The target is EYP44_01745, an archaeal protein of the UPF0147 family, and the binder is a helical minibinder of 74 residues.

Target sequence, which may be one domain of the protein: MPKRRRKERIEEYEERIRQALALLEVVSNDFMTPRNIRLAAKEAIKALKSSTTYAVRAADAISILDEISQDPNMPQHTRVRVWNIVSVLEGIRD

Starting binder: MSKIARLAEARSPEGVRRLFREPGFFREILIHFGPDPDPEERAAQVAFLRELGLDEESIAAVFRVIRELLEEQQ

Predicted starting complex, target first:
């Protein structure tokens, strides 16, 4: 049986959120990315810092990023970064 | 290459103004910079242009041209 405790799972989720926050800061400050996409990155940061559960924080951030991924002005280098952020946040569950 | 990166090729305030006369250049700059940056965003834009290699006169020209063109639209 796995010996993974709730505390260890919480620490993993906090680390993944820290990683996503660092990547989102890169997007939000990249002036080779259109302003509306930089603003969406800032909204995803707010979602990850909210006072809700880890699963809700991750889901809200992913929802924001999925929506902006439909923007035709999103450059390819930004699309790759957004995809990596979503990958880091996927699987965060209650 | 995005039109923003072409600012590095301008080499002077006159070069900056020449780029802004090209079709679509001003629109592309507004897509990336926005029309109404607060002071913190303006400082980040200045730092970005400096990292692109623009000298201080050319950086000033970028913002001067943007201001002039925004006023013409109003």
């Amino acid at each position: 049986m796995p010996k993974r405790r709730r505390k260890e799972r919480i620490e993993e989720y906090e680390e993944r959120i820290r990683q996503a926050l660092a990547l989102l800061e890169v997007v939000s400050n990249d002036f080779m990315t259109p302003r509306n996409i930089r603003l969406a990155a800032k909204e995803a940061i707010k979602a990850l810092k909210s006072s809700t559960t880890y699963a809700v924080r991750a889901a809200d951030a992913i929802s924001i990023l999925d929506e902006i991924s439909q923007d035709p002005n999103m450059p390819q280098h930004t699309r790759v970064r957004v995809w990596n952020i979503v990958s880091v946040l996927e699987g965060i569950r209650d | 290459m995005s039109k923003i990166a072409r600012l590095a090729e301008a080499r002077s305030p006159e070069g900056v103004r020449r780029l802004f006369r090209e079709p679509g250049f001003f629109r592309e700059i507004l897509i990336h910079f926005g029309p109404d940056p607060d002071p913190e965003e303006r400082a980040a834009q200045v730092a970005f242009l400096r990292e692109l290699g623009l000298d201080e006169e050319s950086i000033a020209a970028v913002f001067r041209v943007i201001r002039e063109l925004l006023e013409e639209q109003q």

The site on the target is a loop, F31, M32, T33 and P34, followed by a helical stretch bearing R35, R38, L39 and K42. It offers exposed hydrophobic side chains next to positive charge. All structures and outcomes here come from computational prediction, and real binding may differ.

In the starting complex, the binder's F33 (helix 3) and E41, A44, Q45 and F48 (helix 4) gather around the target's F31. Binder I4 and A5 (helix 1) join F48 against target M32. Binder I31 and H32 (helix 3) lie along the target's loop, and binder E41 forms a salt bridge with target R38. The chains share several residue numbers, so keep them apart as you read. Every swap is in the binder and is made on the running best, initially the starting design.

The first step combines E41D and A44Y, and it ranks worse. Both original residues touch the target's F31, and E41 also pairs with its R38, whereas the variant cannot be placed reliably. Aspartate may be too short for the salt bridge, or tyrosine too large for the space, and this pair cannot tell us which.

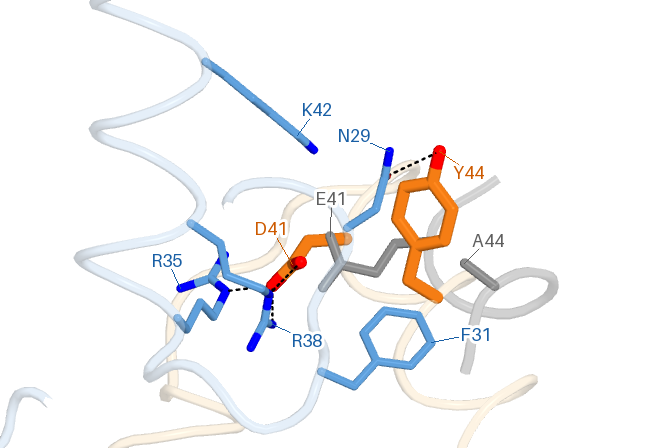
E41D and A44Y near target F31, R35, R38 and K42, with old side chains gray, new ones orange and target residues blue. Here and below, any dashes link polar atoms that lie close in one sampled model; the text follows the consensus of the predictions, so the two can differ.

Next come H32Y and L70H, which are predicted to be tolerated, with about the same rank and no change of running best. Like histidine, tyrosine lies against the target's M32, T33 and P34 and hydrogen bonds to its R38 through the backbone, so one flat ring seems able to replace another. Position 70, in helix 5, makes no consistent contact in either form. Binder I4 loses its contact with target M32.

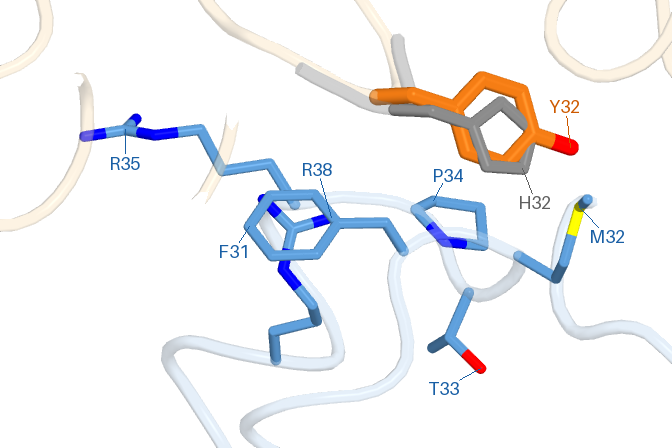
H32Y beside the target's F31 to R35 and R38.

H32N with E41L gives a poorer predicted binder. The pair removes both the ring lying along the target's loop and the charge that meets its R38. No dependable binding mode emerges, and either loss could be responsible.

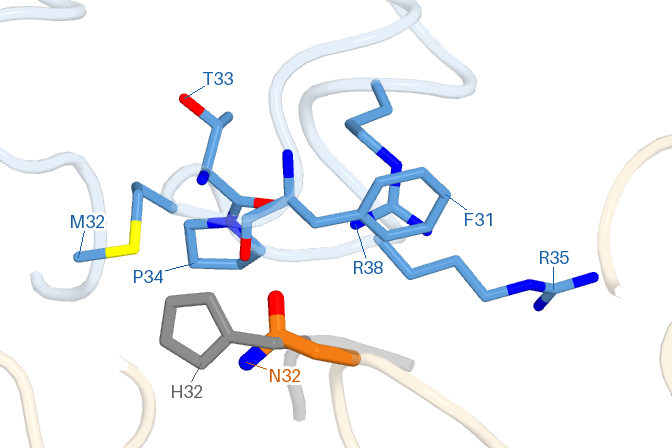
H32N, laid onto the earlier design's pose, with target F31 to R35 and R38.

H32A alone ranks worse, again leaving the complex uncertain. Alanine keeps a backbone able to hydrogen bond but has only a methyl group to offer the target's M32, T33 and P34. Taken with tyrosine and asparagine, this suggests that position 32 needs the broad surface of a ring.

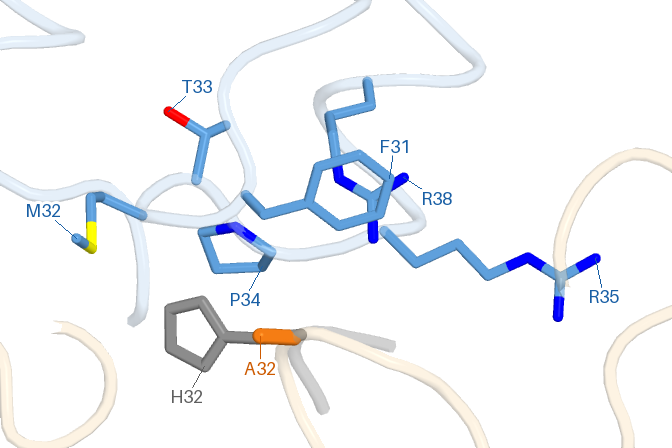
H32A with the target's F31 to R35 and R38.

The pair E41K and F48Y is predicted to be damaging. Lysine puts a positive charge where glutamate paired with the target's R38, and tyrosine adds a hydroxyl to a ring that rested against its F31 and M32. Both are plausible liabilities, but the variant has no well-defined placement from which to judge them.

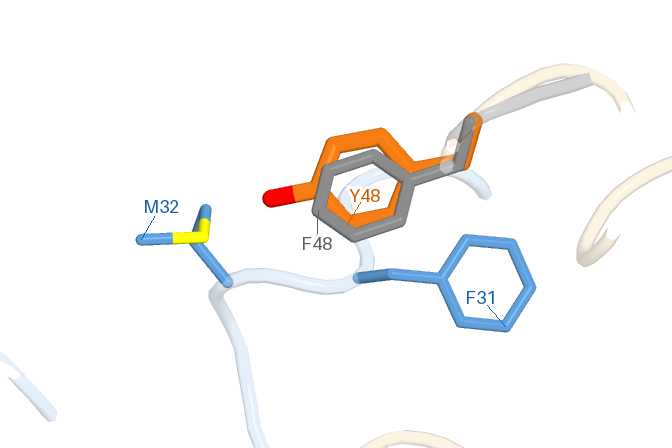
F48Y, laid onto the earlier design's pose, near target F31 and M32.

The swap A44G ranks far better and becomes the running best. Alanine's methyl group pressed against the target's F31, while glycine only grazes it, and binder I31 gains a contact with target N73. Glycine usually costs a helix some stability, so why might it help? One inference is that removing the methyl lets the target's ring settle more comfortably among its neighbors. That would also fit the poorer showing of the pair containing A44Y.

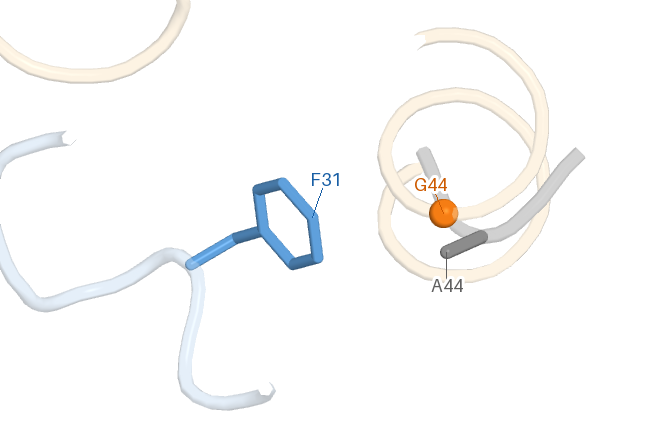
A44G beside the target's F31.

On this new background, I31W with E41L ranks far worse. Binder I31 touched the target's P34 and N73 and formed a backbone-to-backbone hydrogen bond with its R35. Tryptophan may be too bulky there, but leucine also removes the salt bridge to target R38. The variant's position is unresolved, and the blame cannot be divided.

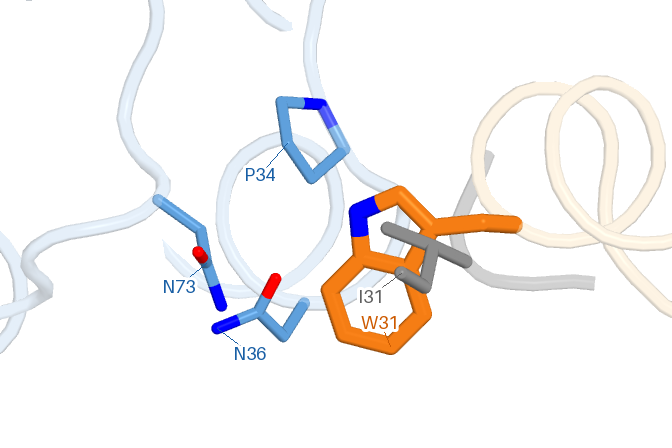
I31W near target P34, N36 and N73.

D36W, in a binder loop, yields a poorer predicted binder. Aspartate only brushed the target's R35, and tryptophan finds no lasting partner. Elsewhere, binder D38 gains a salt bridge to target R35, binder E41 gains bridges to target R35 and K42, and binder I31 loses target N73. The contacts do not clearly explain the decline, but notice that extra salt bridges need not improve a design.

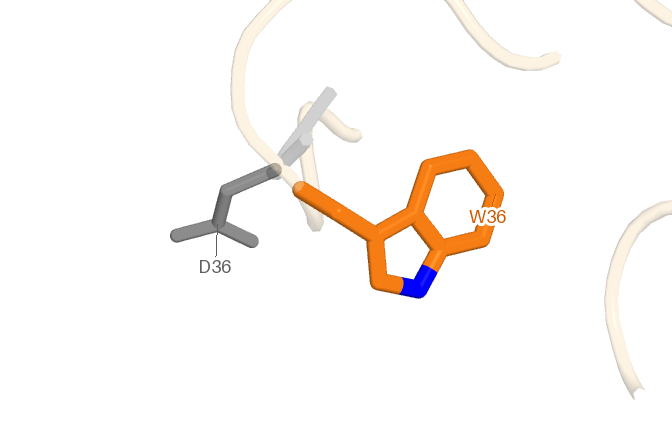
D36W, with no target residue close enough to be drawn.

Combining I31H and F48D is predicted to be severely damaging, and no trustworthy arrangement of the complex remains. Two hydrophobic residues become polar at once, one beside the target's P34 and one beside its F31 and M32. Burying aspartate's charge would be costly, though this step isolates neither swap.

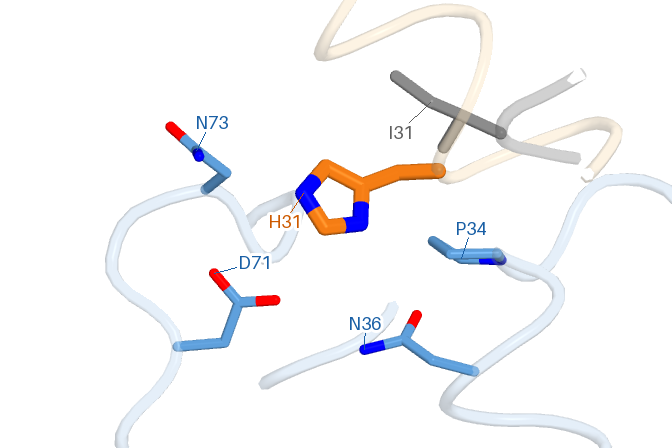
I31H near target P34, N36, D71 and N73.

I4V leaves the ranking about the same, and the running best stays. In this background isoleucine just skims the target's F31, while the shorter valine rests against its M32. Exchanging one small hydrophobic contact for another at the edge of the interface appears to matter little.

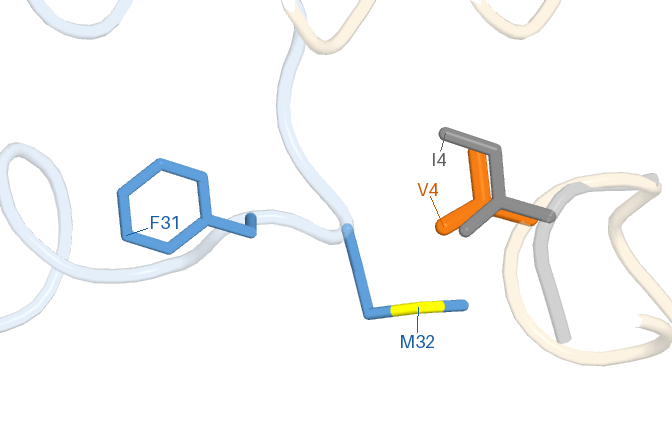
I4V beside target F31 and M32.

With F33K and F48Y, the design ranks far worse. Both binder phenylalanines contacted the target's F31, and after the swaps the binder has no convincing placement. Lysine gives up an aromatic ring and brings positive charge near the target's arginines, while tyrosine adds polarity. Either could contribute.

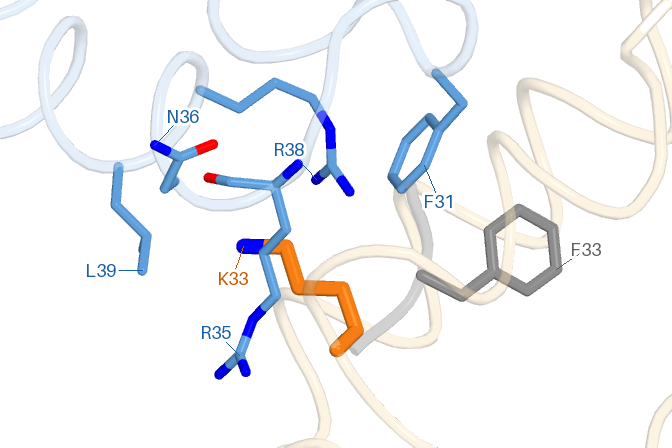
F33K, laid onto the earlier design's pose, near target F31, R35, N36, R38 and L39.

F33L by itself makes a much poorer predicted binder. Leucine loses the contact with the target's F31 and only glances off its R35. The same salt bridges appear as with D36W, and binder I31 again loses target N73. Hydrophobicity alone is evidently insufficient at position 33, perhaps because the target's ring needs the reach and flat face of phenylalanine.

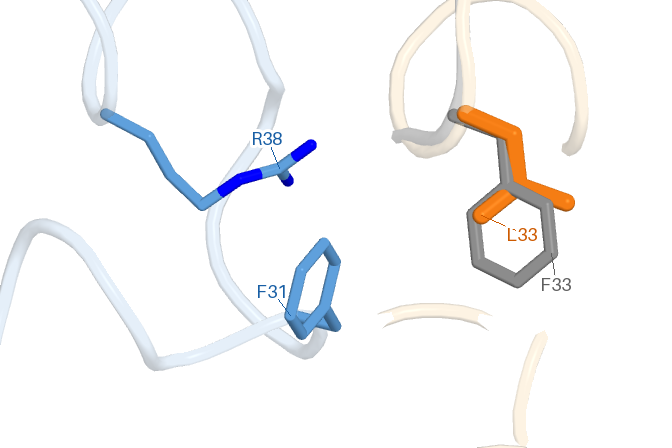
F33L with target F31 and R38.

F48Y, now on its own, ranks far worse. Tyrosine still meets the target's F31 but no longer its M32. The added hydroxyl probably fits badly in these close, nonpolar surroundings. This swap could therefore account for the declines of both earlier pairs that contained it, although that does not clear its partners.

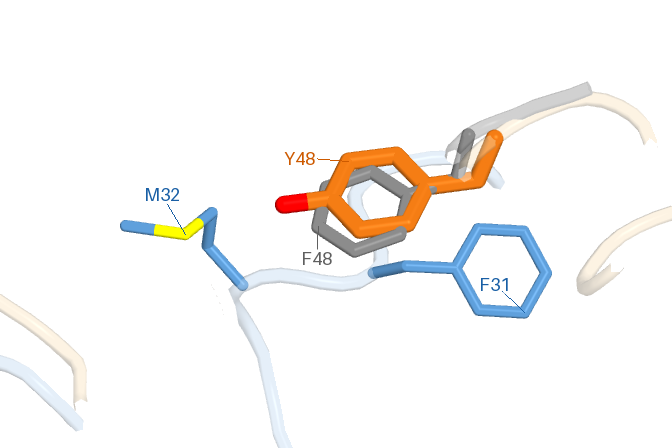
F48Y next to target F31 and M32.

Q45I is predicted to be advantageous and is carried into the running best. Both side chains touch the target's F31, but isoleucine replaces a polar amide with branched hydrocarbon, a likely better match for an aromatic ring. Binder E41 gives up its contact with target F31 and gains a salt bridge to target R35, while binder I31 loses target N73. That last contact, which arrived with A44G, thus seems dispensable.

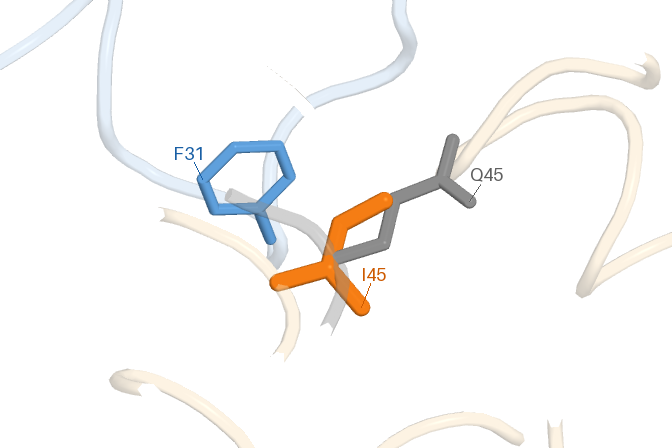
Q45I beside the target's F31.

I45Y together with F48L ranks far worse. Tyrosine touches the target's F31 and R38 and hydrogen bonds to the latter, and leucine keeps contact with its F31 and M32. Locally this looks sound, but helix 3 changes its grip. Binder I31 loses target P34 and the backbone bond to target R35, and binder H32 trades its bond to target R38 for a backbone bond to R35. The pair may shift the binder along the loop, though neither swap can be singled out.

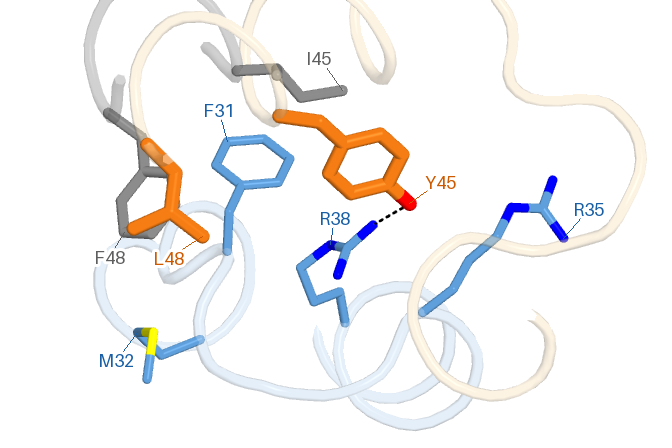
I45Y and F48L among target F31, M32, R35 and R38.

The swap F33Y is predicted to be highly damaging. Where phenylalanine sat firmly against the target's F31, tyrosine makes only faint contact with its F31, R35 and R38. The ring is retained, so the hydroxyl presumably prevents it from seating. Along with leucine and lysine, this points to a position selective for both shape and nonpolar character.

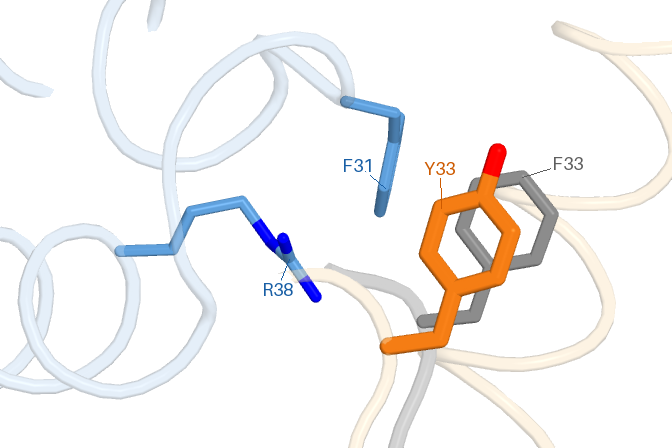
F33Y with target F31 and R38.

I4P with H32Y gives a better predicted binder and becomes the running best. Isoleucine 4 had by now no regular contact with the target, and proline lightly touches its F31. Tyrosine keeps histidine's contacts with target M32, T33 and P34 and the backbone bond to target R38. Proline is often accommodated near the start of a helix, and tyrosine offers a larger ring, but the contacts hardly explain the gain. H32Y was neutral alongside L70H on an earlier background, so the credit here stays with the pair.

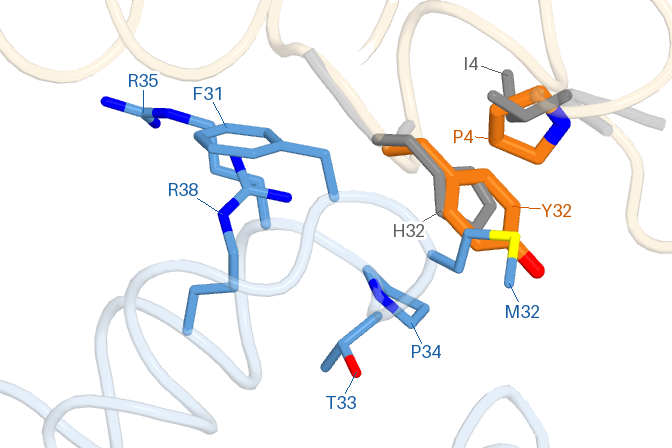
H32Y and I4P with the target's F31 to R35 and R38.

The best design overall carries I4P, H32Y, A44G and Q45I. It ranks far better than the start, and its interface is predicted with confidence.

Final binder: MSKPARLAEARSPEGVRRLFREPGFFREILIYFGPDPDPEERAGIVAFLRELGLDEESIAAVFRVIRELLEEQQ

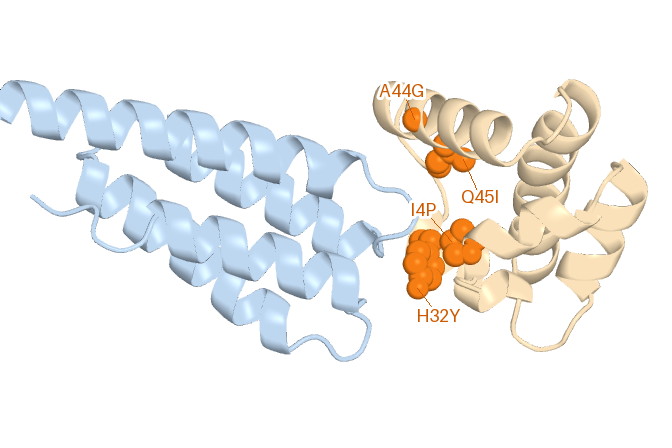
The whole final complex, with the target pale blue, the binder pale orange and the side chains that differ from the start as orange spheres.

What the predictions favor against this target is, above all, a well-fitted nonpolar enclosure for its F31: phenylalanine at binder positions 33 and 48, isoleucine at 45, and glycine at 44 to leave room. Binder F48 and A5 also cover the target's M32. Along the target's loop, they favor a ring at binder position 32, either histidine or tyrosine, with a backbone hydrogen bond to target R38. The best design also retains I31, against target P34 and backbone-bonded to target R35, and E41, paired with target R35 and R38. Every variant altering I31 or E41 ranks worse, though always with a second swap present. Position 4 appears more forgiving.

The predictions argue against tyrosine at binder position 33 or 48, leucine at 33, alanine at 32 and tryptophan at 36. They also give no reason to chase extra salt bridges or hydrogen bonds at the expense of the fit around the target's F31 to P34 loop.